# Shaping a Minibinder Against a Bro Family Antirepressor

The surface of the Bro family antirepressor covered by this binder runs from strands and a loop, across an acidic patch, to a largely hydrophobic helical face. The binder has 67 residues arranged in three helices.

Target sequence: MANELQVFAEQEILGKDFKIYGSIENPLFLAKDVSDWIEHSKTSMMLNSIEEDEKLRETILTSGQNREMWFLTEDGMYEVLMQSRKPVAKEFKKQIKVIMKSIRKNGAYMTDVTLEKSNY

Starting binder: MAEEIYRVLERRINKAREVARNEEQREVVRKLREVAKKALKKGNKIMLIALMALARRLIRLFKRENQ

A model of the two together, with the target as the first chain:
């Protein structure tokens, strides 16, 4: 059996099924699906905005041919959501701010966890 | 499916609670658990997974702060 990623879950978003690959403990998200979902115009620019350990390439059989596709790890999905200004990401960021509100002594906490990684 | 993802998240939340050493850190963990339960009720698998990433980040951050 080839090393094929398994789809272990789907989330319906706006009438379409958003596939979650890998496993529950190591979920992977097809970068193209993520960029489509958050309405990012260029998948490659989205990928350049995150760290090397937040993305990886996996080979998928498509129409009888191997294709390497970019996937986001759970950390990659987190970072993309935190960096996005699109409405779909705003709810996630709102919830992160709720969680982190009790920490007021250290702006570095907010920087490490929330949004300060968008430096430009 | 959401419940299985939540169980992984819950294990990370419990670990964050174990490493928390001050009231601010404990309040963060309590809020995280509240948000996680709401995401579970809504069946929001992507939110649950994003919260899994947050929980791991909090564990590392708390350990750094508490050394």
């Amino acid at each position: 059996m080839a090393n094929e990623l398994q789809v272990f879950a789907e989330q319906e978003i706006l009438g379409k099924d958003f596939k979650i690959y890998g496993s529950i403990e190591n979920p992977l998200f097809l970068a193209k699906d993520v960029s489509d979902w958050i309405e990012h115009s260029k998948t490659s620019m989205m990928l350049n905005s995150i760290e090397e350990d937040e993305k990886l390439r996996e080979t998928i059989l498509t129409s009888g041919q191997n294709r390497e596709m970019w996937f986001l790890t759970e950390d990659g999905m987190y970072e993309v959501l935190m960096q996005s200004r699109k409405p779909v990401a705003k709810e996630f960021k709102k919830q992160i701010k709720v969680i982190m509100k009790s920490i007021r002594k250290n702006g570095a906490y907010m920087t490490d966890v929330t949004l300060e990684k968008s430096n430009y | 499916m959401a419940e299985e993802i939540y169980r992984v998240l819950e294990r990370r939340i419990n670990k964050a609670r174990e490493v928390a050493r001050n009231e601010e850190q404990r309040e963060v963990v309590r809020k995280l658990r509240e948000v996680a339960k709401k995401a579970l009720k809504k069946g929001n698998k992507i939110m649950l997974i994003a919260l899994m990433a947050l929980a791991r980040r909090l564990i590392r951050l708390f350990k750094r702060e508490n050394q």

All structures and outcomes here are computed, with designs ranked by how a prediction model scores their interfaces, and none has been checked by experiment. Each variant is made from the template, meaning the best design so far, and compared with it.

## The helical face and the loop

Q: What comes of pairing V28A in binder helix 2 with L61M in helix 3?

A: The variant ranks higher and becomes the template. The smaller A28 still rests on target I103. Position 61 leaves target Y109 and D112 for M100 and I103, while binder E24 settles against target S102. Flexible methionine plausibly suits its more hydrophobic surroundings, but neither edit can be credited alone.

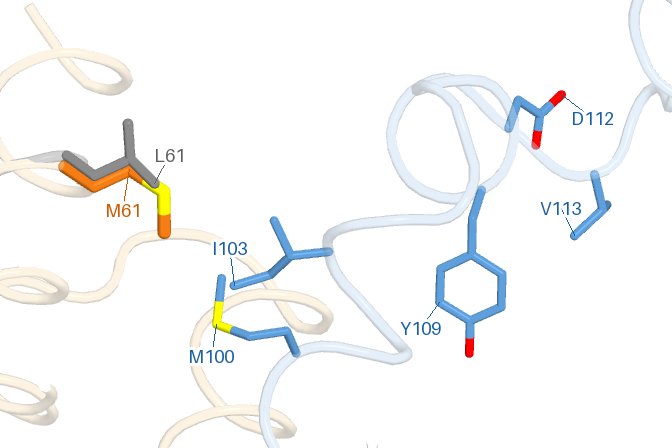
L61M is shown with the old side chain gray, the new one orange, and target M100, I103, Y109 and D112 blue. Only one of the repeated predictions is pictured each time, with dashes for its possible hydrogen bonds; only those that persist from model to model count as bonds in the text.

Q: Does K31R, exchanging one positive residue for another in helix 2, matter?

A: It ranks about level and is not kept. Arginine retains lysine's contact with target I99 and also reaches V98, hydrogen bonding to its backbone. Added contacts need not mean a better design.

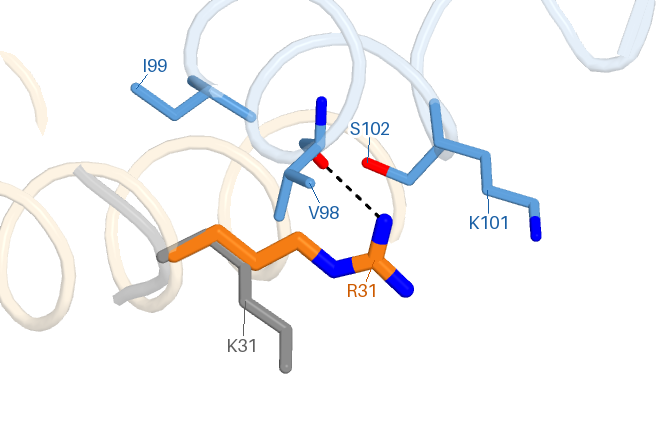
K31R appears beside target V98, I99, K101 and S102.

Q: What happens when M52R puts a charge in the middle of helix 3?

A: This edit is predicted to stabilize the complex, and it joins the template. Methionine only grazes target I24 and E74. Arginine lies against target P27, forms a salt bridge with E74 and hydrogen bonds to the backbone of I24 and E25. Its positive tip seems well matched to the acid and the loop's carbonyl oxygens, even though binder V8 loses touch with that loop.

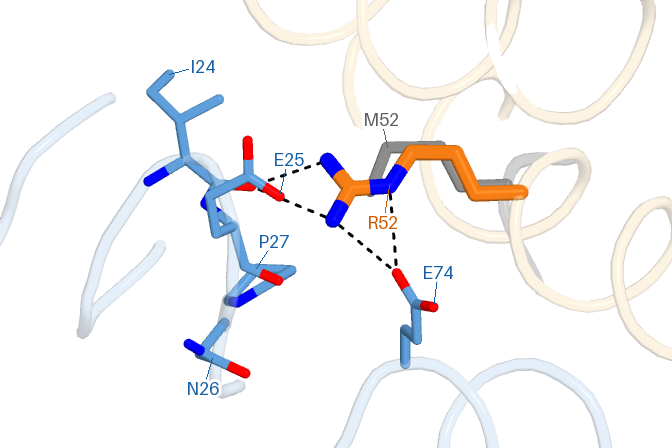
M52R is drawn with target I24, E25, P27 and E74.

Q: How do L32A in helix 2 and E65Q near the binder's end fare?

A: The ranking hardly moves, so the template stays. Alanine still meets target I99, and position 65 has no lasting partner in either form. Leucine's bulk appears dispensable here.

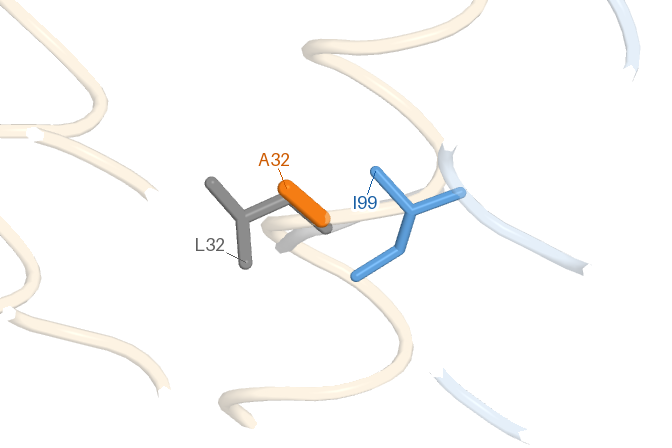
L32A is shown with target I99.

## The central contacts and their flanks

Q: What if R52E reverses a charge while L54F adds a ring nearby in helix 3?

A: The pair roughly ties with the template and is set aside. E52 gives up the loop hydrogen bonds and faces the like charge of target E74. F54 keeps target Y78, I96 and I99 and extends to M100 and V113. Broader packing may offset poorer electrostatics, though neither edit is tested alone.

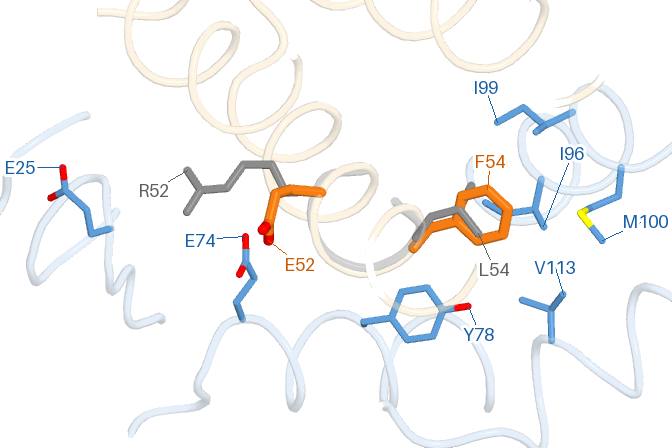
L54F and R52E appear among target E74, Y78, I96, I99, M100 and V113.

Q: And G43H, in the loop before helix 3, together with L54I?

A: This variant comes out behind in the prediction. Position 43 just brushes target Q11 either way. I54 trades target I99 for F92, and binder M61 loses target M100. Isoleucine's branching near the backbone may fit less well, but replacing a loop glycine could also carry a cost.

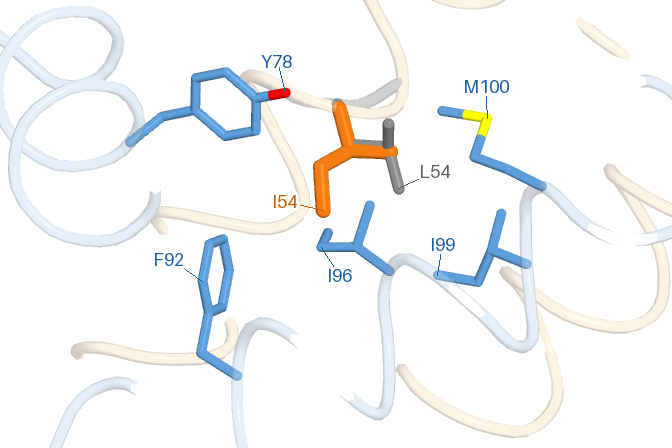
L54I is drawn with target Y78, F92, I96 and I99.

Q: How does the design respond to R11Y in helix 1?

A: It is about equal by the score, and R11 stays. The salt bridge to target E25 disappears and tyrosine finds no steady partner, suggesting that this bridge contributes little.

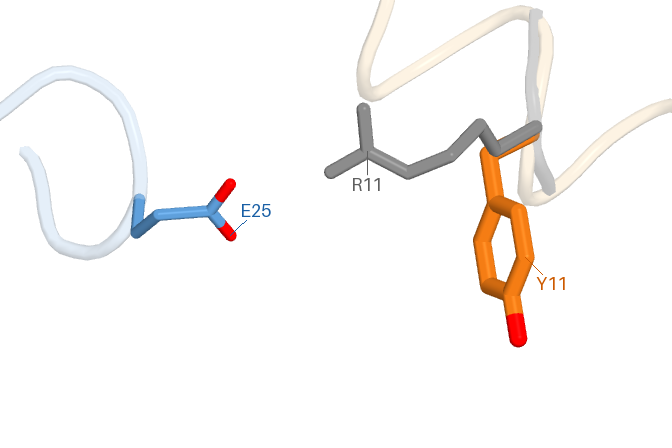
R11Y is shown with target E25.

Q: What do I46M and A53Y do together in helix 3?

A: They rank far lower, and the binder can no longer be placed reliably. In the template, I46 sits against target Q11, F18 and W37, and A53 against target Y78. Tyrosine may be too large for alanine's space, although I46M could share the blame.

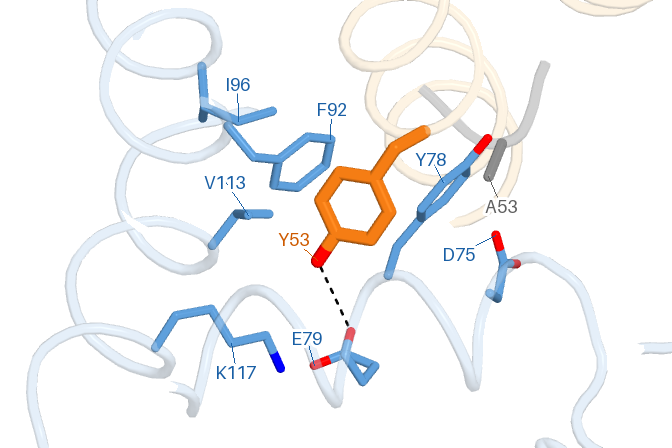
A53Y appears with target D75, Y78, E79 and F92.

Q: What about A53S on its own?

A: The prediction is essentially unchanged, and alanine is retained. Serine stays against target Y78 and hydrogen bonds to D75, while binder R57 loses its salt bridge to that same acid. A small polar group apparently fits, with one interaction replacing another.

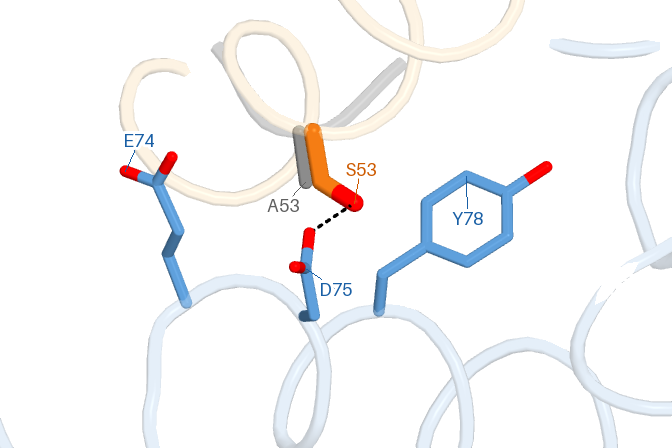
A53S is drawn beside target E74, D75 and Y78.

Q: Where do E24Q in helix 2 and F62L in helix 3 leave the design?

A: They leave it about level, and neither is adopted. Position 24 touches target S102 and bonds to it through the binder's backbone, which glutamine does too. L62 loses phenylalanine's contact with target I103 at no evident net cost.

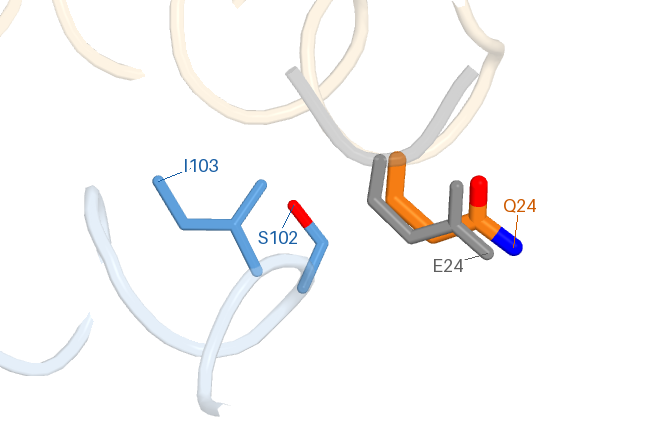
E24Q is shown near target S102 and I103.

Q: Does reversing a charge in helix 1 with R7E register?

A: It ranks much the same and is not carried forward. Neither side chain holds a contact with the target. Binder M61 slips off target M100, a change that the contacts at position 7 do not explain.

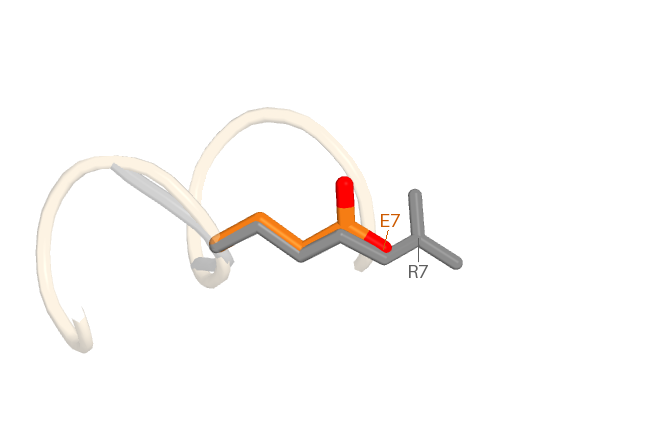
R7E is shown with no target residue close enough to draw.

Q: How do larger hydrophobic side chains fare, with L32F in helix 2 and A53L in helix 3?

A: The variant is far inferior by the score, with no trustworthy placement on the target. In the template, L32 meets target I99 and A53 meets target Y78. Crowding at 53 would fit the results with tyrosine and serine, but the ring at 32 may also contribute.

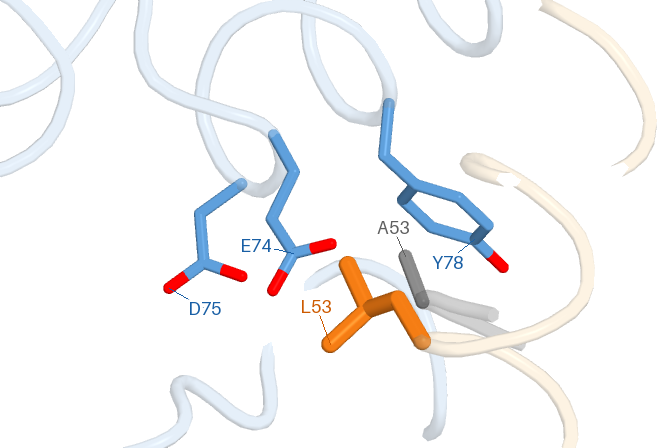
A53L appears with target E74, D75 and Y78.

## The acidic patch and its neighbours

Q: What follows from E24M in helix 2 combined with R57K in helix 3?

A: The result is a near tie, so the template stands. M24 keeps the backbone bond to target S102 and adds contact with N106. R57 pairs with target E54, D75 and E79, whereas lysine bridges only to E79 while still lying on Y78. A positive charge here may matter more than the full network.

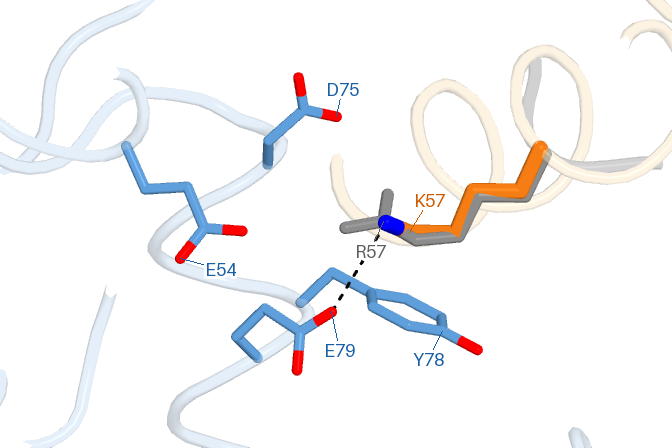
R57K is drawn among target E54, D75, Y78 and E79.

Q: Do E27V in helix 2 and L58M in helix 3 shift the prediction?

A: Not appreciably, and both are dropped. Valine touches target S102 as glutamate does, and M58 adds target I99 to the existing contact with M100. The helical face seems to accept either aliphatic chain at 58.

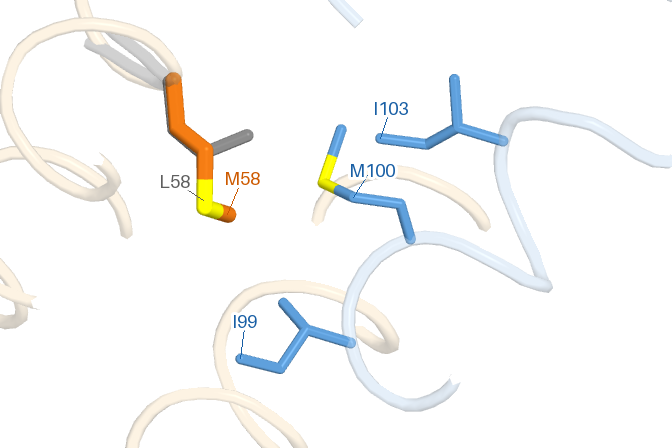
L58M is shown with target I99, M100 and I103.

Q: What if helix 3 gains a charge through I49K and sheds one through R57M?

A: The variant comes out far behind, and the prediction finds no dependable arrangement. The template's I49 nestles among target I20, P27, F29 and E74, while R57 serves the acidic patch. Burying lysine in a mostly hydrophobic site and removing salt bridges are both plausible causes, and this variant cannot separate them.

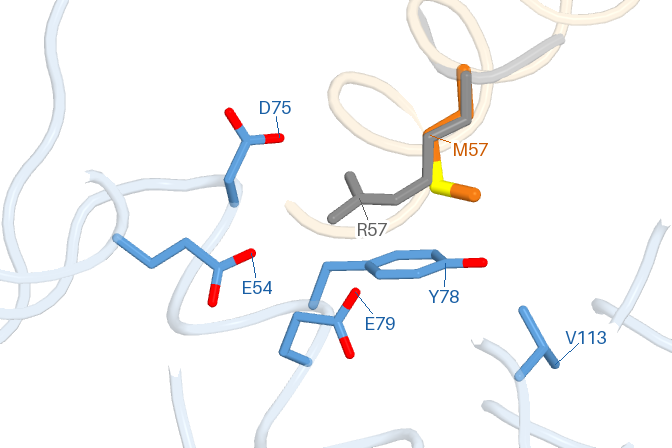
R57M, with the variant laid onto the template's pose, appears beside target E54, D75, Y78 and E79.

## The strands and the helical face

Q: How does early helix 3 take to tryptophans, with K45W and I49W?

A: The pair is predicted to destabilize the complex. K45 runs along target A9, E10 and I20 and makes backbone hydrogen bonds with E10 and Q11, whereas W45 engages only Q11. W49 keeps target I20, P27 and F29, loses E74 and reaches F8 and I24. Meanwhile binder I5 loses target F8, and binder N44 and I46 lose hydrogen bonds to target Q11. The large rings may disturb the fit along the strands.

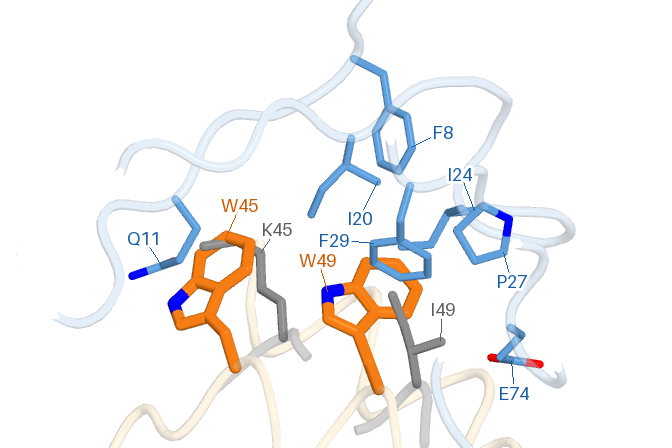
I49W and K45W are drawn with target F8, Q11, I20, P27 and F29.

Q: Does L32I, a change of branching in helix 2, make a difference?

A: It ranks alongside the template, which keeps leucine. Both isomers rest on target I99, consistent with the earlier tolerance of alanine.

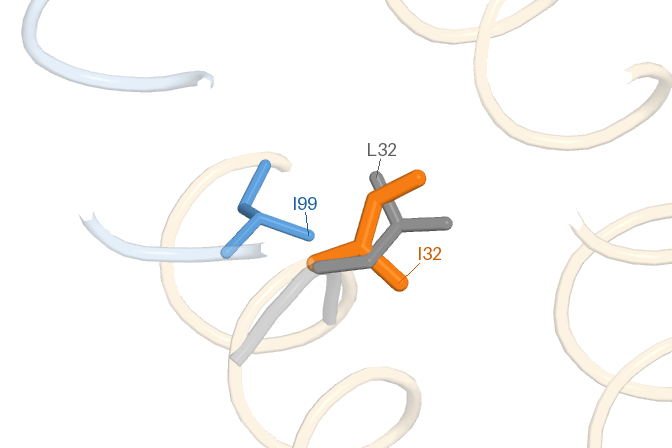
L32I appears next to target I99.

Q: What do aromatic rings bring through L32F in helix 2 and L58Y in helix 3?

A: The design ranks lower. F32 still meets target I99, but position 58 moves from target M100 to I99 and I103. Binder M61 also loses target M100, and binder E24 separates from target S102. The added bulk may shift the helices. Both variants carrying L32F fall behind, so tyrosine cannot be singled out.

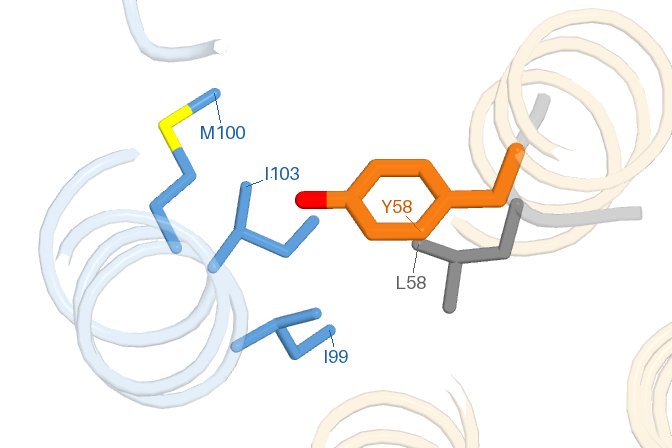
L58Y is shown beside target I99, M100 and I103.

Q: What does E24Q in helix 2 do alone?

A: It is about even by the score and is not kept. The backbone hydrogen bond and packing with target S102 persist, so the negative charge appears unnecessary.

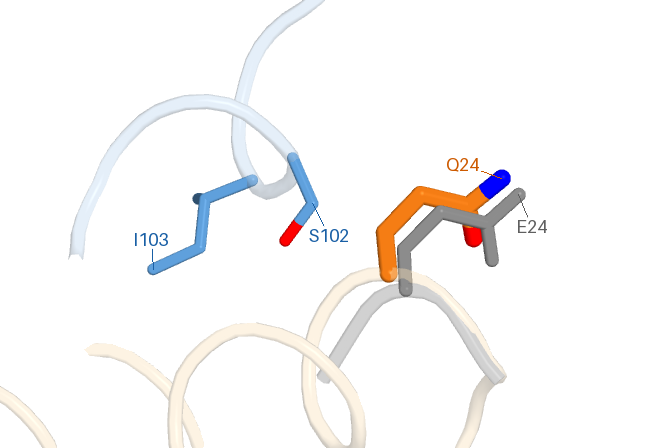
E24Q is drawn with target S102 and I103.

## The whole interface

The best design carries V28A, L61M and M52R, and it ranks far higher than the starting binder in the prediction.

Final binder: MAEEIYRVLERRINKAREVARNEEQREAVRKLREVAKKALKKGNKIMLIALRALARRLIRMFKRENQ

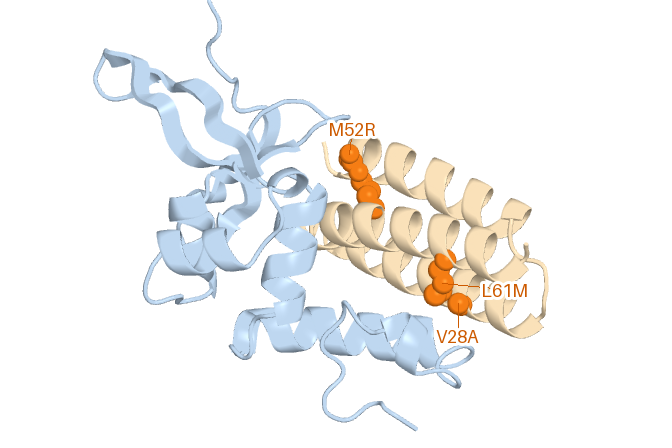
The final complex shows the target in pale blue and the binder in pale orange, with side chains that differ from the start as orange spheres.

The predictions favor a binder whose third helix matches each region it crosses. At the target's strands, that means K45 and I46 with their backbone hydrogen bonds, and a medium-sized hydrophobic residue at 49. At the loop and acidic patch, it means positive side chains: arginine at 52, and arginine or lysine at 57. Binder R56 also pairs with these acids, though it is never varied. Against target Y78, position 53 is best kept small, as alanine or serine. Along target I96, I99, M100 and I103, the favored arrangement has leucine at 54, leucine or methionine at 58, and A28 together with M61. Binder positions 7, 11, 24, 27, 31, 62 and 65 accept the replacements tried.

The warnings are inferences from paired edits. The predictions disfavor designs with bulk at 53, rings at 32 and 58 together, tryptophans at 45 and 49, isoleucine at 54 alongside histidine at 43, or a charge at 49 combined with loss of the charge at 57.